# Shaping a minibinder for a DUF2779 protein

The target is a DUF2779 domain-containing protein from Campylobacterales.

Target sequence: MKLSKSLYTRAIQCQKSLWLKKHNKDVLTPPNVAAQAIFENGNEVGDLACKLFPNGVEIPYLNTTFQDKINLTQEYINQGTQNIYEATFEFDDILVMVDILNIKDNSVIINEVKSSTQVKDIYLHDASIQYYVLNGLGYDVKKVNIIHINNEYVRDEELDINQLFSIVDVTYEVKELQVNIKNNLEIFRKTLAKKEEPNIDIGTHCNDPYECDAKNYCWSHIPNYSIFDISRLKSQKKFELYQNGILEFSQIKDISSFSISQQIQIESERQNKTIINKEAIKEFVNS

Starting binder sequence: MEIPLDTILDLIRLSDNYGNFSPAQRELAARLKEEYGEDFVMEWLRIGVQGLIDEFGDEDMERE

The predicted pose of the binder on its target:
Amino acid sequence: MKLSKSLYTRAIQCQKSLWLKKHNKDVLTPPNVAAQAIFENGNEVGDLACKLFPNGVEIPYLNTTFQDKINLTQEYINQGTQNIYEATFEFDDILVMVDILNIKDNSVIINEVKSSTQVKDIYLHDASIQYYVLNGLGYDVKKVNIIHINNEYVRDEELDINQLFSIVDVTYEVKELQVNIKNNLEIFRKTLAKKEEPNIDIGTHCNDPYECDAKNYCWSHIPNYSIFDISRLKSQKKFELYQNGILEFSQIKDISSFSISQQIQIESERQNKTIINKEAIKEFVNS
Amino acid sequence: MEIPLDTILDLIRLSDNYGNFSPAQRELAARLKEEYGEDFVMEWLRIGVQGLIDEFGDEDMERE
């Protein structure tokens, strides 16, 4: 089964999401106009990060097949090119595009650019699959970096590329993750081969690292106003209630563990629900 | 739609602080909603710029 960097990280978040992407993508919430605008404009951050590794060659995105991209990447490597943008590789039926491949002294450095202000755990999985592919092809990967926005940077007049970005060496973390990759790939490929949708319930993973695009589908049994709407309640606690069969405010029996404001919200909704039920019973009896 | 770089950087920073805005960040978010529309800005803030890029960046890979 062919995989990509994006499908691998999707599966890290949720294997049901992976299966749906391949076998029932119509239930996924489509990108709206805002999402399309972000894709069109998000390349600007990546293009700016390329200036940290100047004089490189870019593998064309348009009018090339994936095999063309792989072949062009290899040709530039053979020519002694030192920086390749969108360098494309395939190993073990996994396709990756490396944002910035830096080639130094017969070794390579993987640089992954993230439009974020920090390193997140999912970025480590993203980088780890890139390491897996390049290492599997026989490249000597000396370093793996995450490049993200420096949150402390304030632009004076001219954009200072060296201050705009933070370069974080994650080689150690990426190498530690290698022990799991082959087992993960076997599991994910078995999931994709199944005819039936995985039976995975909703959980904190539905918003970690990002809100899953299957949320409307997977959460269709959740009322519009439920225990998930308790103000300032931690997500883990909401899912603990859910796991105990609690969806509605009236099902909460012991409110003592909640904050004062949360207790007021819960009690108000329990009283409101009771009033509505009494009026519905009266109407039924009188009809 | 073309979005100035400084606006993209603002949205990235706001997204990482979503739910914990300072008064200055709340005012910035309000100005961006006025300029670009609430639905547009809220999509960026809720999912985050990197999450939306990841979702779109691999569409061509699935054709194979």
């Amino acid at each position: 089964m062919k995989l990509s960097k994006s499908l691998y990280t999707r599966a890290i978040q949720c294997q049901k999401s992976l299966w749906l992407k391949k076998h029932n993508k119509d239930v996924l919430t489509p990108p709206n106009v805002a999402a399309q605008a972000i894709f069109e404009n998000g390349n600007e951050v990546g293009d700016l990060a390329c200036k940290l590794f100047p004089n490189g060659v870019e593998i064309p995105y348009l009018n090339t097949t994936f095999q063309d991209k792989i072949n062009l990447t290899q040709e530039y490597i053979n020519q002694g090119t030192q920086n390749i943008y969108e360098a494309t590789f395939e190993f073990d039926d996994i396709l990756v595009m490396v944002d910035i491949l830096n080639i130094k002294d017969n070794s390579v450095i993987i640089n992954e650019v993230k439009s974020s202000t920090q390193v997140k755990d999912i970025y480590l999985h993203d980088a780890s699959i890139q390491y897996y592919v390049l290492n599997g092809l026989g490249y000597d990967v000396k370093k793996v970096n995450i490049i993200h926005i420096n949150n402390e940077y304030v632009r004076d007049e001219e954009l200072d590329i060296n201050q705009l970005f933070s370069i974080v060496d994650v080689t150690y973390e990426v190498k530690e993750l290698q022990v799991n990759i082959k087992n993960n790939l076997e599991i994910f490929r078995k999931t994709l081969a199944k005819k039936e949708e995985p039976n995975i319930d909703i959980g904190t993973h539905c918003n970690d690292p990002y809100e899953c695009d299957a949320k409307n589908y997977c959460w269709s049994h959740i009322p519009n106003y439920s225990i998930f709407d308790i103000s300032r309640l931690k997500s883990q606690k909401k899912f603990e209630l859910y796991q105990n069969g609690i969806l509605e405010f009236s099902q909460i029996k012991d409110i003592s563990s909640f904050s004062i404001s949360q207790q007021i919200q819960i009690e108000s909704e329990r009283q409101n629900k009771t009033i509505i039920n009494k009026e519905a019973i009266k109407e039924f009896v009188n009809s | 739609m073309e979005i100035p770089l400084d606006t993209i950087l603002d949205l990235i920073r706001l997204s990482d602080n979503y739910g914990n805005f300072s008064p200055a960040q709340r005012e910035l978010a309000a100005r961006l909603k006025e300029e670009y529309g609430e639905d547009f800005v809220m999509e960026w803030l809720r999912i985050g710029v990197q999450g939306l890029i990841d979702e779109f960046g691999d569409e061509d890979m699935e054709r194979e």

Every structure and binding verdict here is a computed prediction, with no experiment behind it.

## 1. I8V

In the starting design, our first template, I8 on helix 1 rests against target N41. What is your verdict on I8V: a help, a hindrance, or neither?

Neither, by prediction, so the template stays. Valine still reaches N41 and also meets target V45, which suggests that a slightly smaller branched side chain serves equally well.

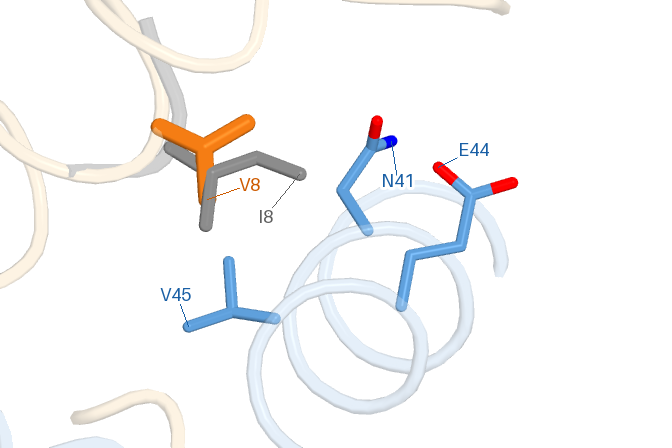
I8V beside target N41, E44 and V45, with the old side chain gray, the new one orange and target residues blue. The close-ups each come from a single predicted structure, whose polar contacts are dashed; the text goes by what most predictions agree on, which may be fewer bonds.

## 2. F56I+E64V

The binder's F56, on helix 4, lies against target P31, Q36 and F39, while its terminal E64 touches target F66. What is the net effect of F56I+E64V?

No net effect on predicted binding, and neither mutation is kept. I56 retains only F39, V64 stays on F66, and binder E55 gains a salt bridge to target R10. Gains and losses may cancel, though the two mutations cannot be judged separately.

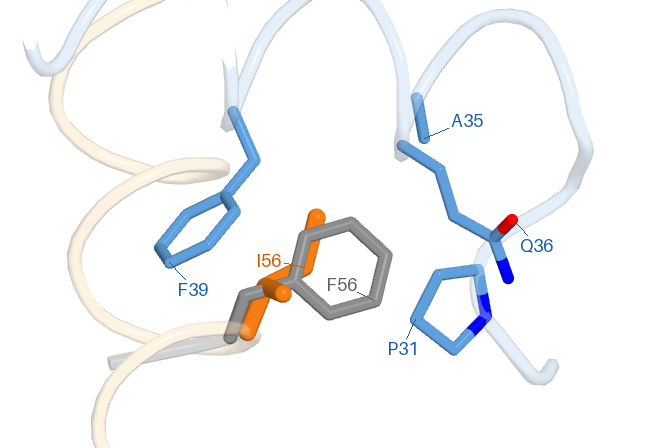
F56I with target P31, A35, Q36 and F39.

## 3. F56Y

F56Y adds a hydroxyl to that same ring beside target P31, Q36 and F39. How does this candidate stack up against the template?

Ahead of it in modelled binding, so it becomes the template. Y56 hydrogen-bonds to the backbone of target T29 and lies along P30 and P31, while binder D54 gains contact with target Y210. Tyrosine plausibly suits this loop by offering the prolines an aromatic face and the backbone a polar partner.

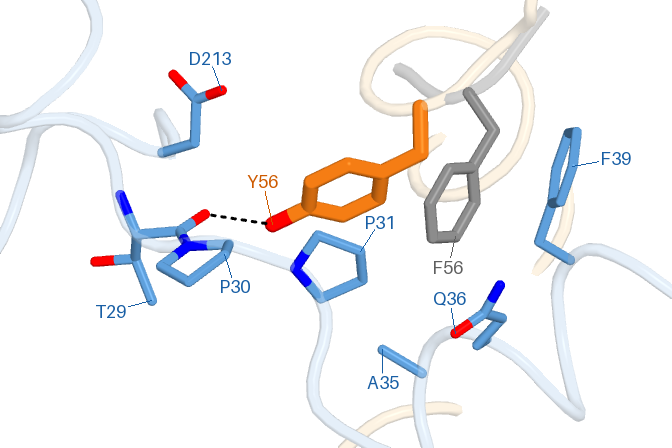
F56Y among target residues including T29, P30, P31 and F39.

## 4. D60T

Further along helix 4, binder D60 has no lasting partner on the target. What is the likely effect of D60T?

Likely no real change in computed binding, and aspartate stays. Threonine only grazes target Y61. A few contacts shift elsewhere, but removing the charge is apparently not enough.

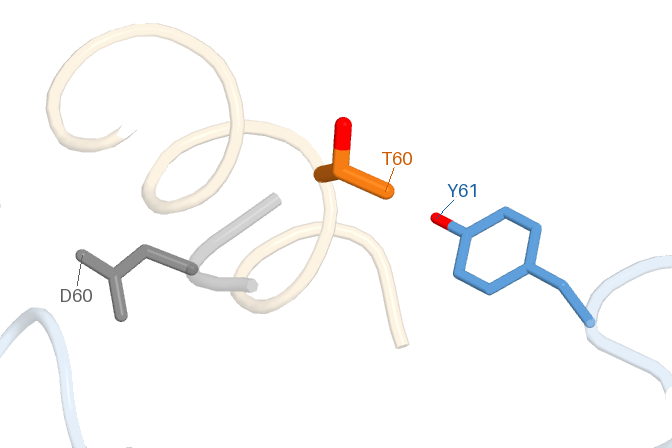
D60T near target Y61, with the old binder laid onto the new pose.

## 5. D60L

D60L replaces the same unengaged aspartate with a larger, nonpolar side chain. Would you call it a help, a hindrance, or neither?

A predicted help, and L60 joins the template. Leucine settles against target A35, Q36 and F39, and its backbone hydrogen-bonds to Q36. Threonine also removed the charge, so the benefit probably comes from covering this largely nonpolar patch of helix.

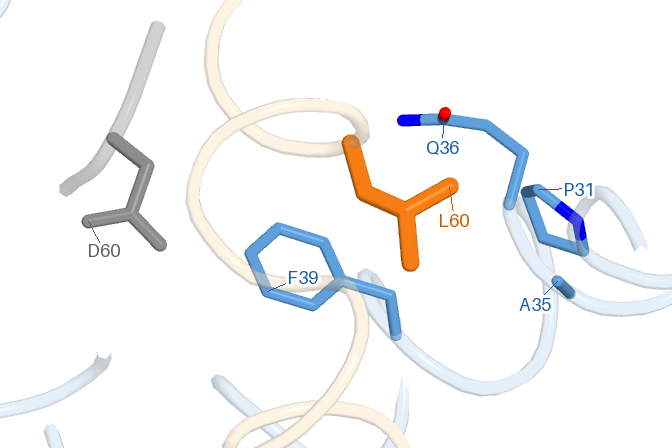
D60L with target P31, A35, Q36 and F39, the old binder overlaid on the new pose.

## 6. E64D

In this template, binder E64 sits near target E40, another negative charge. What does shortening it with E64D do on balance?

Predicted binding is about the same, so E64 remains. Aspartate finds no stable partner. The chain end may be mobile enough that the repulsion costs little.

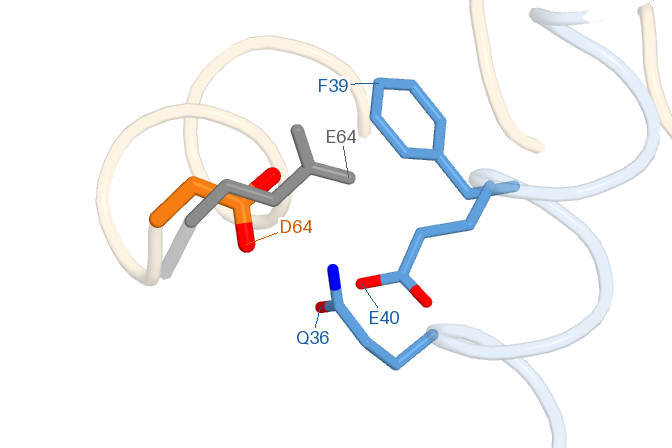
E64D with target Q36, F39 and E40.

## 7. I3T+E55K

I3, in the binder's opening loop, holds target N41 through packing and a backbone hydrogen bond. E55, on helix 4, hydrogen-bonds to the backbone of target D213 despite their like charges. Where does I3T+E55K stand against the template?

Behind it in predicted binding, and both mutations are dropped. T3 merely brushes target R155, and binder positions 1 and 3 both lose their backbone bonds to N41. K55 touches D213 without the hydrogen bond. Either loss could outweigh the better charge match.

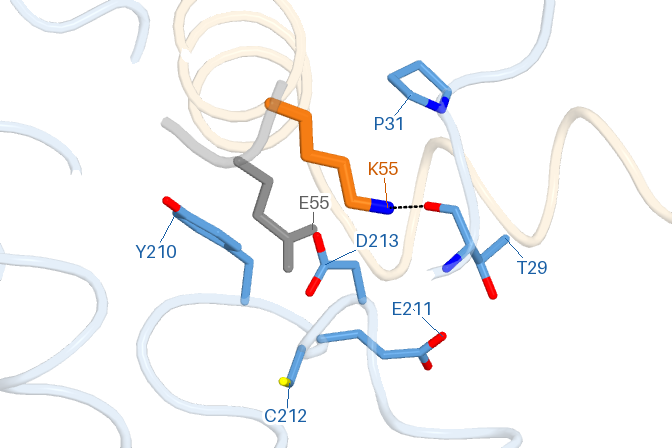
E55K near target Y210, E211, C212 and D213.

## 8. R46D

On helix 3, binder R46 forms a salt bridge with target E211. What would you expect from R46D?

A loss in modelled binding, so arginine stays. Aspartate puts a negative charge beside E211, and binder F40 and E43 lose contact with target I38. Turning attraction into repulsion is the likely cause.

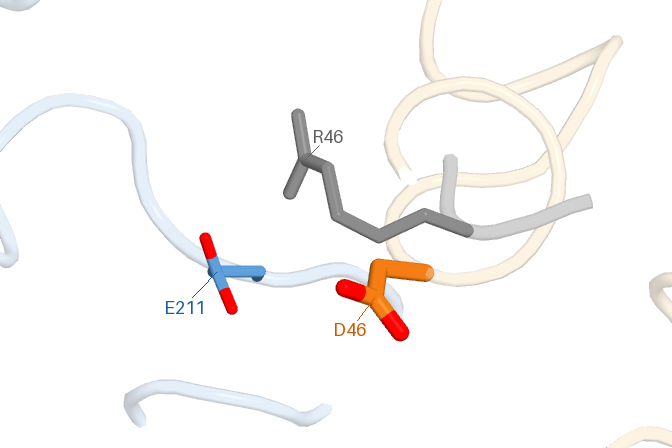
R46D beside target E211.

## 9. E64L

E64L makes the binder's last residue, still near target E40, hydrophobic. Does that help, hinder, or do neither?

Neither, according to the prediction, and the template is unchanged. Leucine never settles on the target, and a nonpolar side chain presumably earns little without a surface to cover.

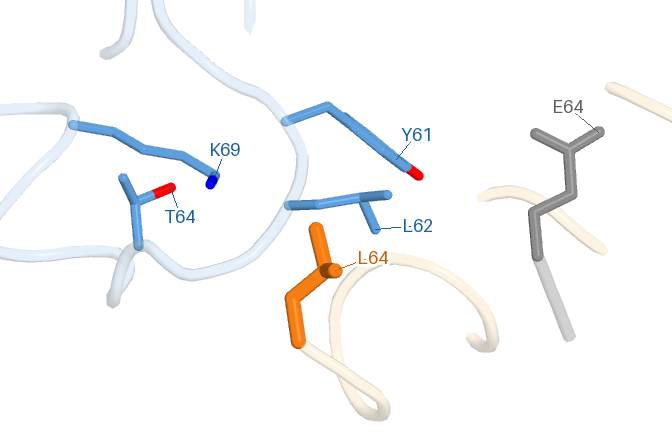
E64L with target Y61, L62, T64 and K69, the old binder superimposed on the new pose.

## 10. D16W+W44Q

Binder D16, on helix 1, touches target S116, hydrogen-bonds to T117 and forms a salt bridge with K120. Binder W44, on helix 3, covers target I38, N41 and G42. What is the net effect of D16W+W44Q?

A large net loss in predicted binding, and the pair is rejected. The binder cannot be placed reliably, so there are no new contacts to read. Bulky tryptophan cannot reproduce aspartate's polar network, which makes D16W a reasonable suspect, but W44Q also replaces a hydrophobic contact and may share the blame.

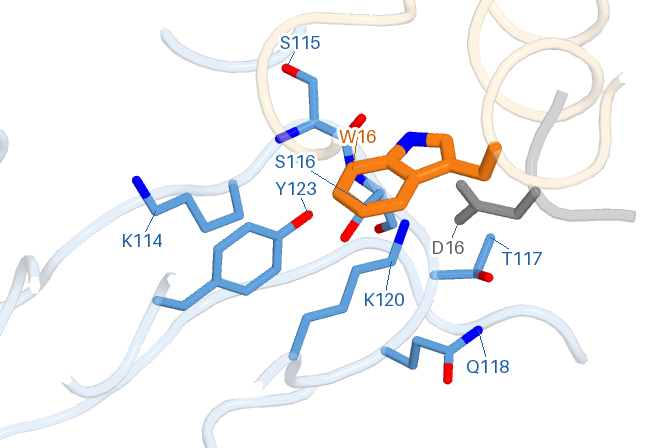
D16W near target S116, T117 and K120, with the variant laid onto the earlier design's pose.

## 11. E43R

Binder E43, on helix 3, leans on target N32, A34 and I38. How does the charge reversal E43R compare with the template?

It falls behind in computed binding, so E43 is retained. Arginine keeps only N32, and neighbouring binder F40 loses target A37 and I38. Despite new contacts elsewhere, the longer side chain seems to fit the start of this target helix less well.

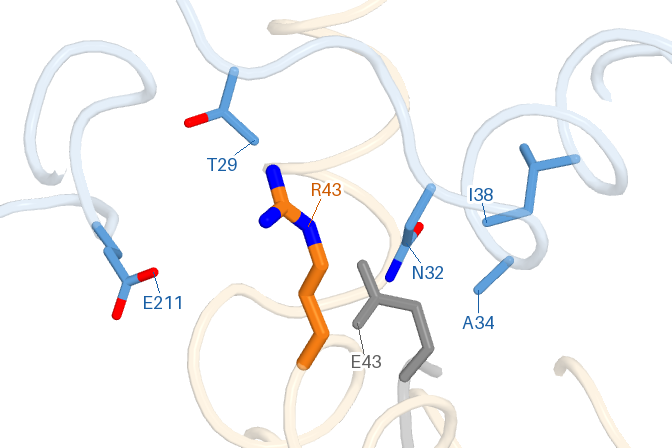
E43R with target T29, N32, A34, I38 and E211.

## 12. E55Q+E64Q

Both binder glutamates face like charges: E55 at target D213, whose backbone it bonds to, and E64 at target E40. What is the likely effect of E55Q+E64Q?

Likely a gain, the prediction says, and both enter the template. Q55 hydrogen-bonds to the backbones of target E211 and D213, while Q64 rests on target F39. Glutamine sheds the charge but can still hydrogen-bond, which probably suits that acidic loop. The earlier indifference of position 64 points toward Q55, but no candidate isolates it.

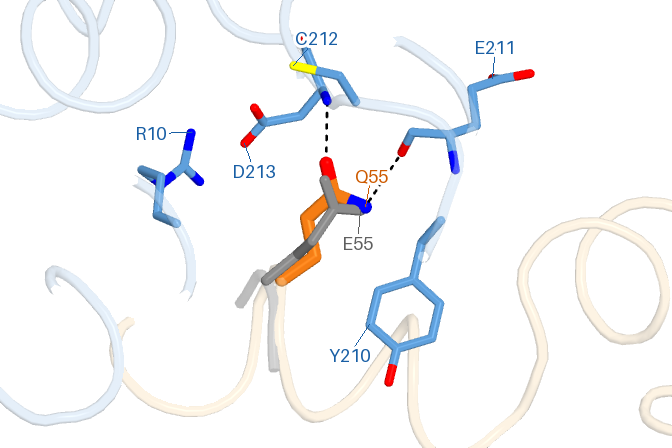
E55Q with target R10, Y210, E211, C212 and D213.

## 13. Y56N

Binder Y56 now bonds to the backbone of target T29 and contacts P30, P31, A35 and D213. Your verdict on Y56N: help, hindrance, or neither?

A hindrance to predicted binding, so tyrosine stays. Asparagine keeps only P31. It is polar too, but apparently too short to reach T29 and too small to replace the ring's packing.

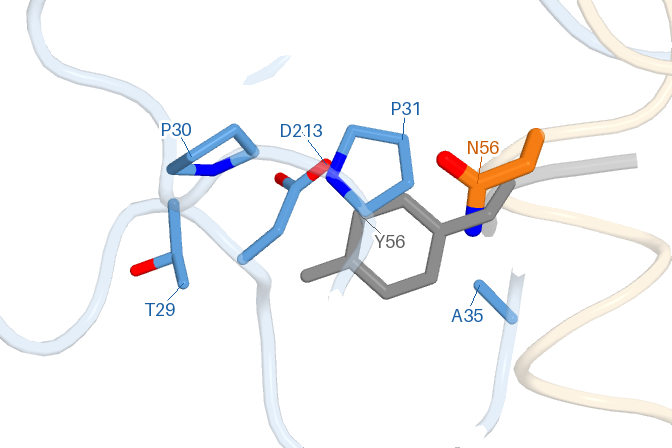
Y56N with target T29, P30, P31, A35 and D213.

## 14. W44V

Binder W44 now lies against target A34 and I38 and hydrogen-bonds to the A34 backbone. What is the net result of W44V?

A net gain in modelled binding, and V44 is kept. Valine touches only I38, but binder F40, I53 and L60 gain contacts with target A37, I38 and A35, respectively. Removing bulk may let the surrounding residues sit more snugly on the target helix.

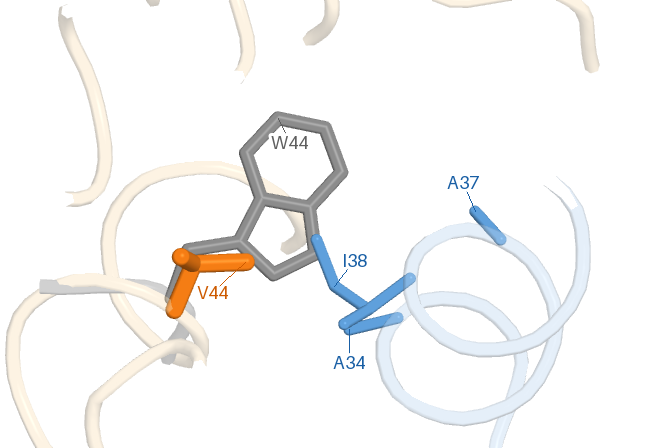
W44V beside target A34, A37 and I38.

## What the predictions favor

The best design carries W44V+E55Q+F56Y+D60L+E64Q. Its interface is confidently modelled, and its predicted binding is far better than the start's.

Its sequence: MEIPLDTILDLIRLSDNYGNFSPAQRELAARLKEEYGEDFVMEVLRIGVQGLIDQYGDELMERQ

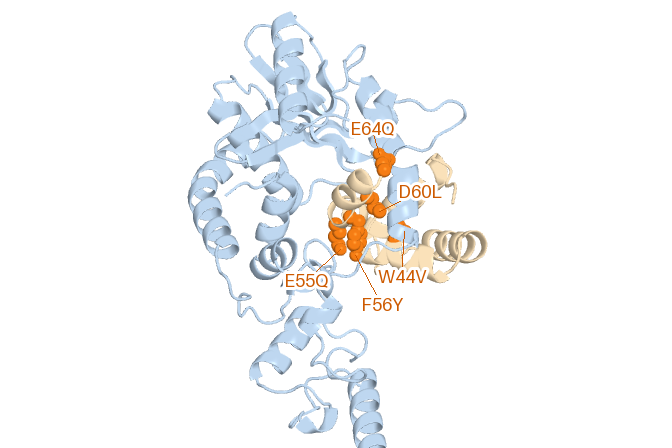
The whole final complex, with the target pale blue, the binder pale orange and side chains that differ from the start as orange spheres.

Along the target helix from A34 to F39, the predictions favor moderately sized nonpolar side chains: valine at binder position 44 and leucine at 60. At binder position 56 they favor tyrosine, which combines packing on the target's prolines with a hydrogen bond to its backbone.

The target's acidic E211 to D213 loop is best met by arginine at binder position 46 and, probably, neutral glutamine at 55. Position 64 appears tolerant.

Binder D16's polar network and I3's hold on target N41 look worth preserving, although each was mutated only as part of a pair. Binder L5, L9 and I12 supply further packing, and D6 a salt bridge to target R155, all untested by mutation.

The predictions argue against aspartate at binder position 46, arginine at 43, a short polar residue at 56, and the combinations I3T+E55K and, especially, D16W+W44Q.